Scientist: The target is a stress-response A/B barrel domain-containing protein from Actinomycetospora, possibly just one domain of it: MAVTHVVTFSWVEGTSAATVEGILANLQEWIDRKEGLEGLTAWQAGPDLGVNEGNASFAVSASFTDRDAYLRYRDHPEHKKIIAEQIAPLIAARSAVQFEH

The starting binder is an antibody Fv, with heavy (HC) and light (LC) chains each numbered sequentially: VH: DVQLQESGPSLVKPSQTLSLTCSVTGDDFTNLAWSWIRKFPGNRLEYMGYVFLEDITVYNPSLKSRISITRDTSKNQYYLDLNSVTTEDTATYYCANNLPVYWGQGTLVTVSA VL: DIVLTQSPATLSVTPGNSVSLSCRASQSIEENLHWYQQKSHESPRLLIKYASKQNSGIPSRFSGSGSGTDFTLSINSVETEDFGMYFCQQMLTAPFTFGGGTKLEIK

In silico complex, binder last:
């Protein structure tokens, strides 16, 4: 069964657009190397468009051939490094789901 | 509002492990990062580290070989383990959210033979 | 680690006068600096976030300024309840270090 992972973040007040663009660039560079990401079939991320009130600030959507491919992505050392150094300190709210399709 | 409460022993012997618990209410425990901070005699604050999700941790390098921060989402609790303590680890220990707007009341831990 | 140096270590002031407390970072932290007050037997209280943004419920006499490496906490017309310790903290790069503190005491 294919798996899709969706996560949204809201950033702490004062987080600059430049900081967010840097995080996105680091995530994209990691994804583009494709090392240890077997079964990743789609990946996109970005800031909220700002056209609806009450939305989160940023989202990542990723799809996988199966649950094991999602787990390799989740546990990837570079993924954890980016989260620990750049993302987690800036999170004011987070919501995530993984579903089969 | 968020409430954080430290619990654990107030006296620990040198060379033992200092273990503390923080109970969190009033916030989204699962999706945020949770910190430990300590204040030494003489009013020096030290950021010890945080845990995010199940296994993402950041530790102060000065403590890296001795510190472990873990969590239990089913209990809304997170934990500090500091190994091989000495009298220099005597401090008031605080739990806090990662951008600390909310702090626990603090618990004094004395390391003494 | 990013080192934060607070000065002076102790500041004596007569209530009603204004004061400024300094925090210097060993490298640029942009605006990623927070100020805390800690009174005796209390937990730290966040005063100013991101160098200049007043935290909710904090009296307007507290203000912050600076960016990069040099930061200032200003207290206009100090009140008797303001005496205690003041700490800065950087939150750009872990570990999120604190300054050594400034003690504000009655002259």
């Amino acid at each position: 069964m294919a798996v899709t992972h969706v996560v949204t973040f809201s950033w702490v007040e004062g987080t600059s657009a430049a900081t967010v663009e840097g995080i996105l660039a680091n995530l994209q560079e990691w994804i583009d190397r494709k090392e240890g990401l077997e079964g990743l079939t789609a990946w996109q991320a970005g800031p909220d468009l700002g056209v609806n009130e009450g939305n989160a600030s940023f989202a990542v959507s990723a799809s996988f051939t199966d649950r094991d491919a999602y787990l390799r992505y989740r546990d990837h050392p570079e993924h954890k490094k980016i989260i620990a150094e750049q993302i987690a300190p800036l999170i004011a709210a987070r919501s995530a789901v993984q579903f089969e399709h | 509002d968020v409430q954080l409460q430290e619990s654990g022993p107030s006296l620990v012997k040198p060379s033992q492990t200092l273990s503390l618990t923080c109970s969190v209410t009033g916030d989204d425990f699962t999706n945020l990062a949770w910190s430990w901070i300590r204040k030494f005699p003489g009013n020096r604050l030290e950021y010890m580290g945080y845990v995010f999700l199940e296994d993402i941790t950041v530790y102060n390098p000065s403590l890296k070989s001795r510190i472990s921060i873990t969590r239990d989402t089913s209990k809304n609790q997170y934990y500090l383990d500091l190994n091989s303590v000495t009298t220099e680890d005597t401090a008031t220990y605080y739990c806090a959210n990662n951008l600390p707007v909310y702090w626990g009341q603090g618990t004094l831990v004395t390391v003494s033979a | 680690d990013i080192v934060l140096t607070q000065s002076p270590a102790t500041l004596s002031v007569t209530p009603g006068n204004s004061v400024s407390l300094s925090c210097r970072a060993s490298q640029s932290i942009e605006e990623n600096l927070h100020w805390y007050q800690q009174k005796s037997h209390e937990s730290p209280r966040l005063l100013i976030k991101y160098a200049s943004k007043q935290n909710s419920g904090i009296p307007s006499r507290f203000s912050g300024s600076g960016s990069g490496t040099d930061f200032t906490l200003s207290i206009n017309s100090v009140e008797t309840e303001d005496f205690g310790m003041y700490f800065c903290q950087q939150m750009l790069t872990a570990p999120f270090t604190f300054g050594g503190g400034t003690k504000l005491e009655i002259k």

Where does it sit?

Colleague: The HC covers the target's helical stretch around I83, A84 and A88 and the strand from A92 to R94. The LC reaches target P89 and the loop at V12 and E13. Every structure and binding outcome here is computed, not measured.

Scientist: Take HC N to I at position 31, HC Y to I at position 50 and LC F to W at position 96. Stronger or weaker?

Colleague: Weaker, as predicted. The isoleucines cannot keep HC N31's hydrogen bonds to target R94 or HC Y50's to the target A84 backbone. That may outweigh LC W96's added reach to target E85.

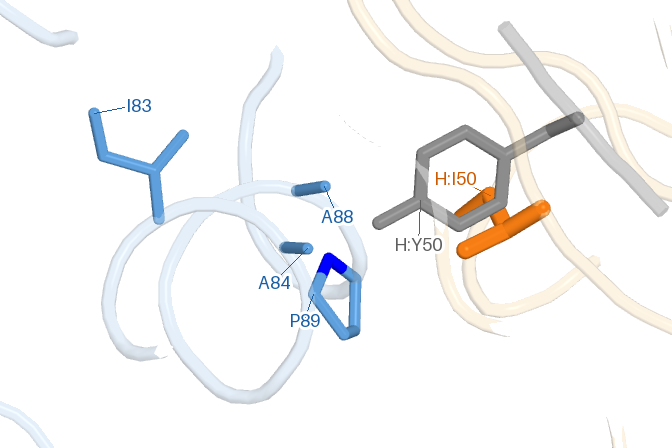
HC Y to I at position 50 near target A84 and A88, with the old side chain gray, the new orange and target residues blue. Each close-up shows one of several predicted models, with close polar atoms joined by dashes; a bond that most other predictions lack is treated as absent in the text.

Scientist: Do HC L to M at position 32 and N to Y at position 98 help or hurt?

Colleague: They are predicted to hurt badly, leaving no reliable placement. HC L32 lies against target A92, while HC N98 grazes target A88 and P89. A tyrosine might crowd that spot, but neither change is isolated.

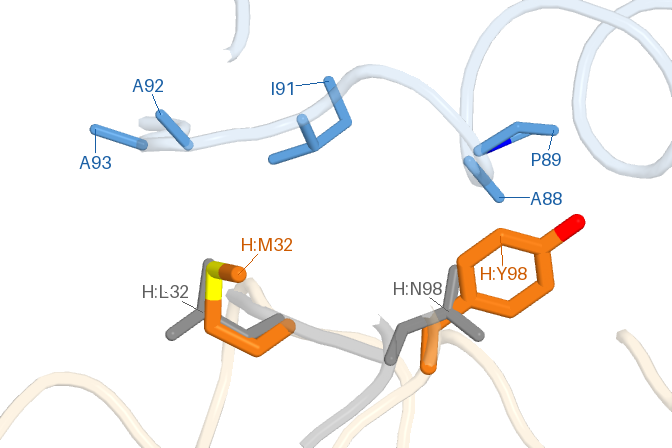
HC L to M at position 32 and N to Y at position 98, near target A88, P89 and A92.

Scientist: Would I regret ordering HC E to Y at position 54, HC I to A at position 56 and LC M to Q at position 91?

Colleague: No, predicted binding improves. Where the glutamate had no steady contact, HC Y54 rests against target R74 and I83 and hydrogen-bonds to R94. LC Q91 gains a hydrogen bond to the target P89 backbone. These gains seem to outweigh HC A56's looser contact and HC D55's lost salt bridge to target K80. All three carry forward.

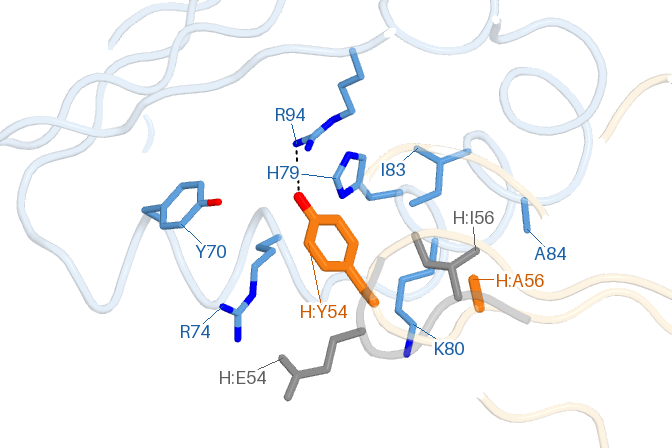
HC E to Y at position 54 and I to A at position 56, near target R74, I83 and R94.

Scientist: Where does LC Y to R at position 50 stand against the best design so far?

Colleague: About level in the predictions. Arginine keeps tyrosine's contact with target G14 and hydrogen-bonds to its backbone, but LC K49 and K53 lose packing on that loop, perhaps cancelling the gain. Tyrosine stays.

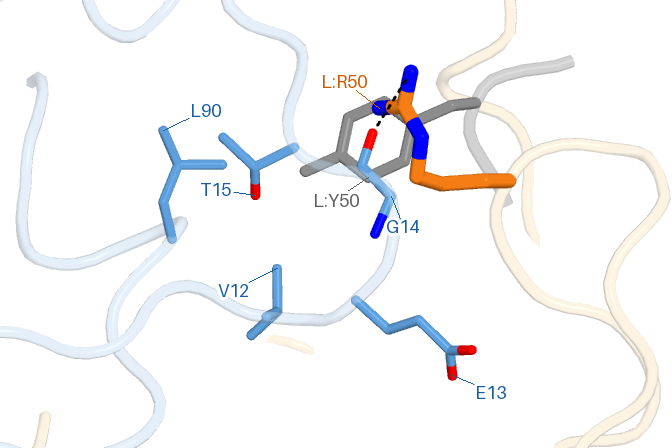
LC Y to R at position 50, beside target G14.

Scientist: Briefly: HC Y to R at position 50 with LC K to R at position 53?

Colleague: Predicted binding falls sharply, with no trustworthy arrangement. HC Y50's ring covers target A84 and A88, a nonpolar patch that probably suits a charge poorly. The swap at LC K53, beside target G14, could also contribute.

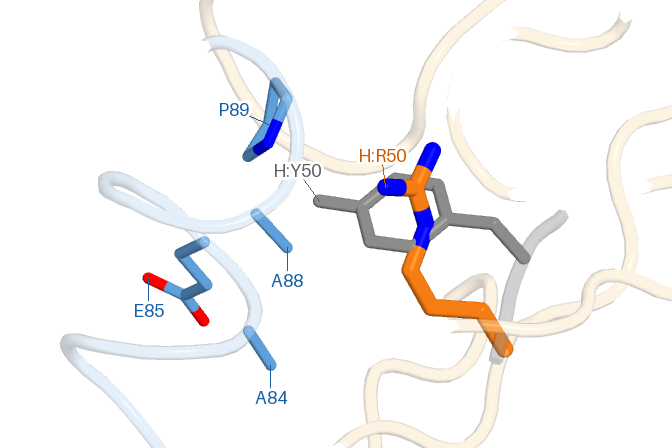
HC Y to R at position 50, near target A84 and A88.

Scientist: Do HC L to R at position 32, HC L to E at position 99 and LC Y to D at position 50 damage the interface?

Colleague: Yes, heavily, by prediction. HC R32 trades leucine's packing against target I91 and A92 for a hydrogen bond to the A92 backbone. HC E99 only brushes target V12, and LC D50 loses the ring's contact with target G14 while bringing like charge near E13.

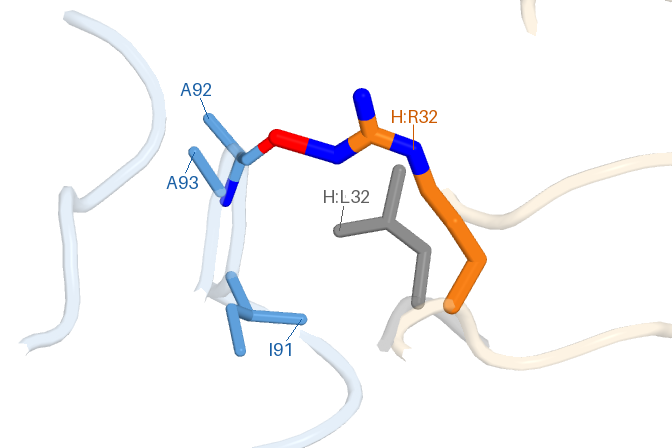
HC L to R at position 32, near target I91 and A92.

Scientist: Does HC L to V at position 53 make a stronger or weaker binder?

Colleague: A stronger one, computationally. Both side chains lean on target R94, but HC A56 now settles against target K80 and I83. Perhaps the shorter side chain lets the loop sit closer. Valine is kept.

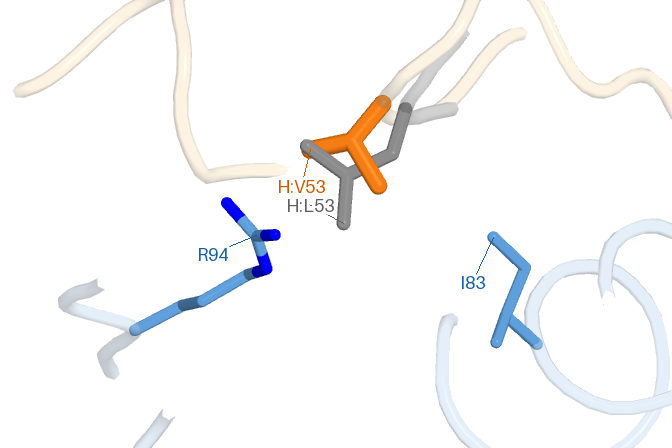
HC L to V at position 53, near target I83 and R94.

Scientist: Do HC N to M at position 31 and LC Y to V at position 50 help or hurt?

Colleague: They hurt predicted binding. Methionine, like isoleucine earlier, loses the amide's hydrogen bonds to target R94. Valine scarcely reaches the target loop from V12 to G14 that tyrosine covers, and LC K49's salt bridge to target E13 disappears.

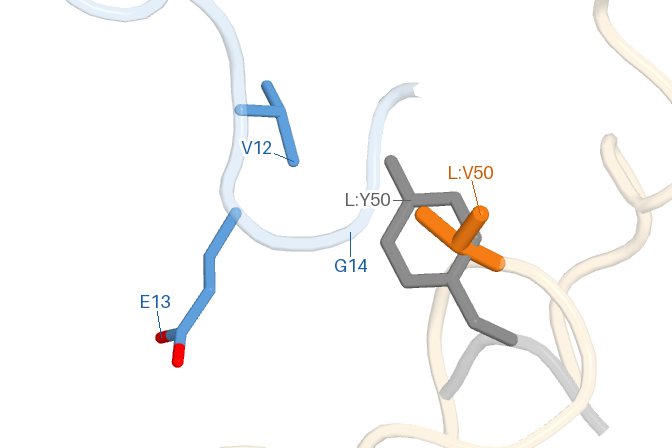
LC Y to V at position 50, near target V12, E13 and G14.

Scientist: Would I regret HC Y to F at position 50 with Y to H at position 54?

Colleague: Probably; predicted binding is far worse. HC F50 still covers target A84 and A88 but lacks the hydroxyl that bonds to the backbone. HC H54 keeps target R74 while losing H79, I83 and the R94 hydrogen bond. HC N98's bond to the target A88 backbone also goes.

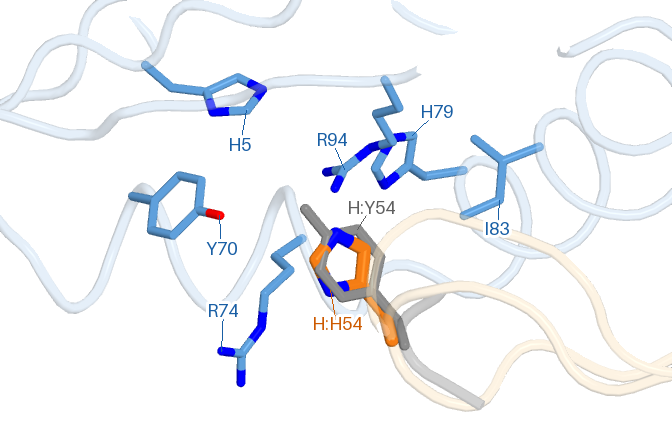
HC Y to H at position 54, near target R74, H79, I83 and R94.

Scientist: Where does LC L to F at position 92 land?

Colleague: Roughly level, as modelled. Neither side chain steadily touches the target, so the ring has little to offer. Leucine remains.

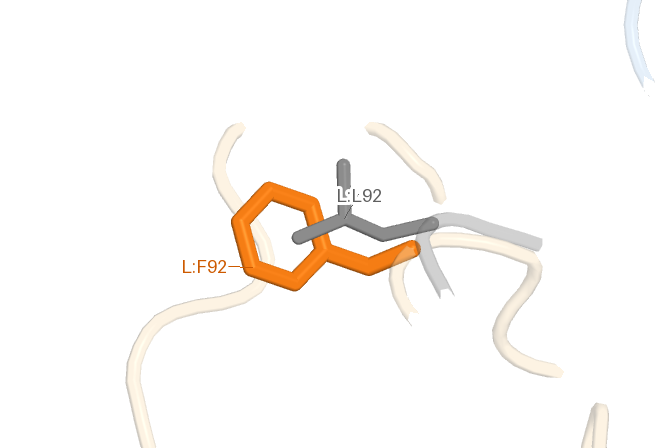
LC L to F at position 92, with no target residue close enough to draw.

Scientist: And binding with HC A to F at position 33 plus Y to V at position 50?

Colleague: Severely impaired in the prediction, which finds no dependable fit. HC A33 sits near target A88, where a ring may lack room, and valine cannot supply HC Y50's hydrogen bond to target A84.

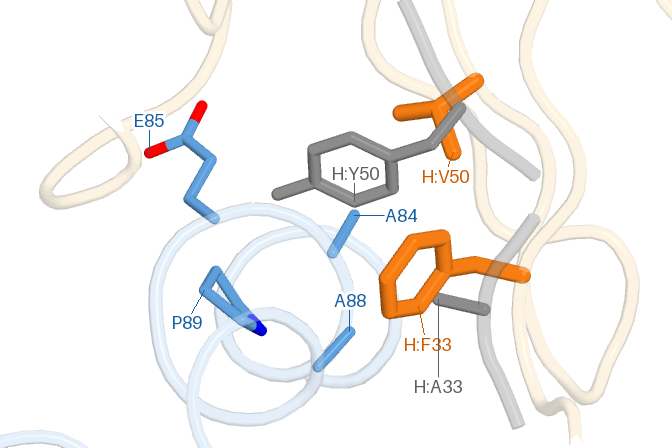
HC A to F at position 33 and Y to V at position 50, near target A84 and A88.

Scientist: Do HC D to S at position 28 and Y to N at position 54 damage the interface?

Colleague: Yes, predicted binding suffers greatly, and the placement becomes uncertain. HC D28 only skims target R94, though its charge may help. Asparagine is probably too short to span target R74, H79, I83 and R94 as HC Y54 does.

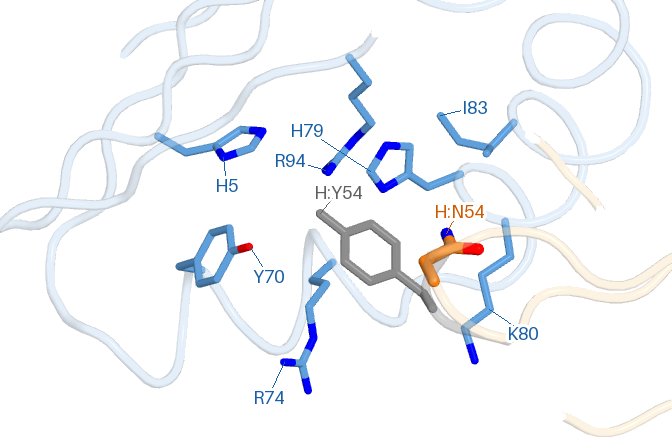
HC Y to N at position 54, near target R74, I83 and R94.

Scientist: Stronger or weaker with HC L to Q at position 99 and LC F to L at position 96?

Colleague: Stronger, by prediction, and both carry forward. HC Q99 touches target V12 as leucine does, while LC L96 gives up the ring's contact with target P89. The contacts don't explain the gain.

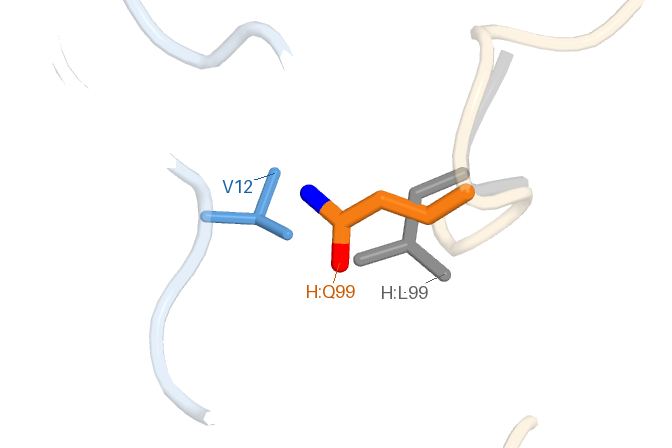
HC L to Q at position 99, beside target V12.

Scientist: Do HC L to V at position 32, HC V to N at position 58 and LC E to D at position 30 help or hurt?

Colleague: They are expected to hurt. HC V32 pulls back from target I91 and A92, HC N58 loosens from target A84 and E85, and LC D30 loses a faint touch on target T19. Thinner packing is the likely cost.

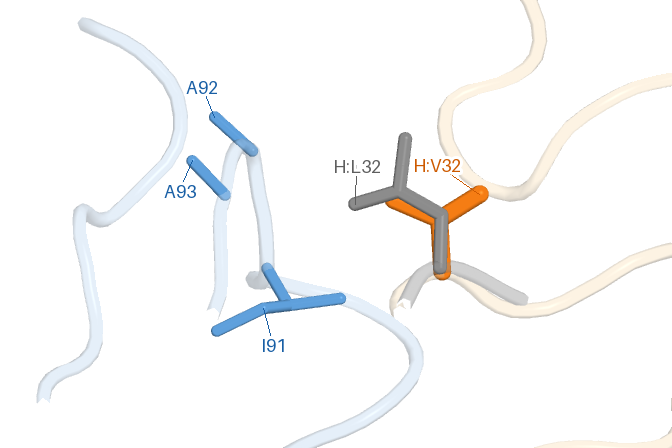
HC L to V at position 32, near target I91 and A92.

Scientist: Would I regret HC V to R at position 58 alone?

Colleague: Probably; predicted binding drops. Arginine stays against target E85 and hydrogen-bonds to its backbone, but leaves A84. With the asparagine step, this suggests compact nonpolar packing suits this spot better.

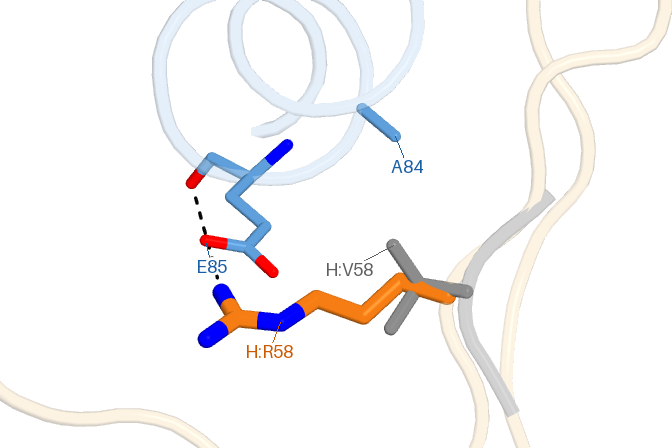
HC V to R at position 58, near target A84 and E85.

Scientist: Where do HC F to Y at position 52, V to F at position 53 and A to P at position 56 stand?

Colleague: Far behind the best design so far, as computed. HC Y52 loses target I87 and I91 and shifts toward A84, while HC F53 spreads onto I83 and I91. HC P56 leaves target K80 and I83, and HC Y54 loses its bond to target R94. The added bulk and proline's rigidity may unseat the loop.

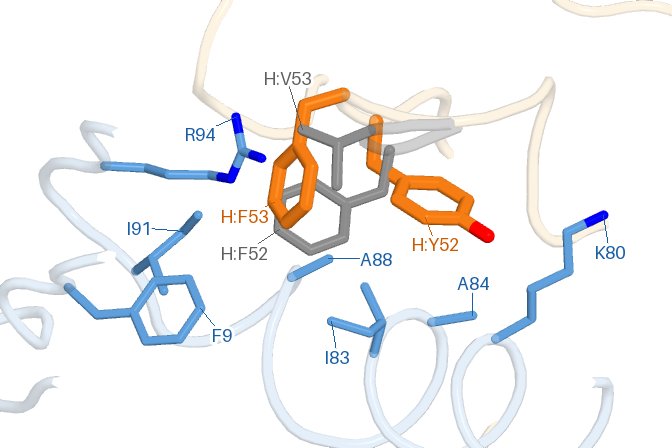
HC F to Y at position 52 and V to F at position 53, near target I83, I91 and R94.

Scientist: Which design comes out best overall?

Colleague: The one carrying HC V53, Y54, A56 and Q99 with LC Q91 and L96. It has a confidently modelled interface and far better predicted binding than the start: VH: DVQLQESGPSLVKPSQTLSLTCSVTGDDFTNLAWSWIRKFPGNRLEYMGYVFVYDATVYNPSLKSRISITRDTSKNQYYLDLNSVTTEDTATYYCANNQPVYWGQGTLVTVSA VL: DIVLTQSPATLSVTPGNSVSLSCRASQSIEENLHWYQQKSHESPRLLIKYASKQNSGIPSRFSGSGSGTDFTLSINSVETEDFGMYFCQQQLTAPLTFGGGTKLEIK

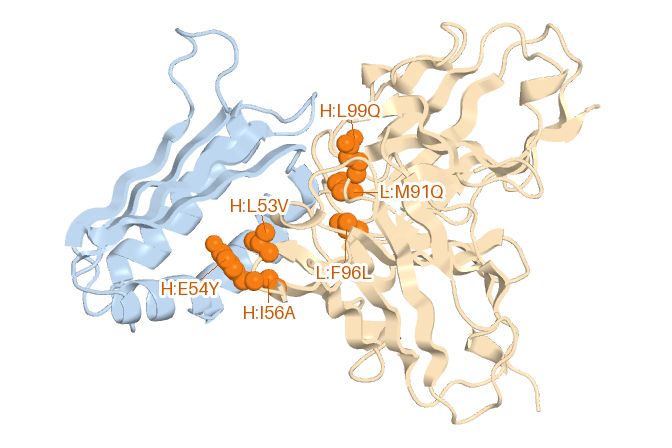
The whole final complex, with the target pale blue, the binder pale orange and changed side chains as orange spheres.

Scientist: So what does this target want?

Colleague: The predictions favor nonpolar cover with well-placed hydrogen bonds, mostly from the HC. They keep HC F52 against target I83, I87, A88 and I91, with HC L32 against I91 and A92. Tyrosines both pack and hydrogen-bond, HC Y50 at target A84 and HC Y54 at R94. Amides bond too, HC N31 with target R94 and HC N98 with the A88 and I91 backbone. Small nonpolar side chains suit HC 33, 53, 56 and 58, and LC 50 seems to need tyrosine's or arginine's reach to the target G14 loop.

They disfavor replacing those HC tyrosines or amides, crowding the small positions, and trading nonpolar packing for a charged side chain's hydrogen bond. Most steps combine changes, so the clearest single-position evidence is for valine at HC 53 and 58.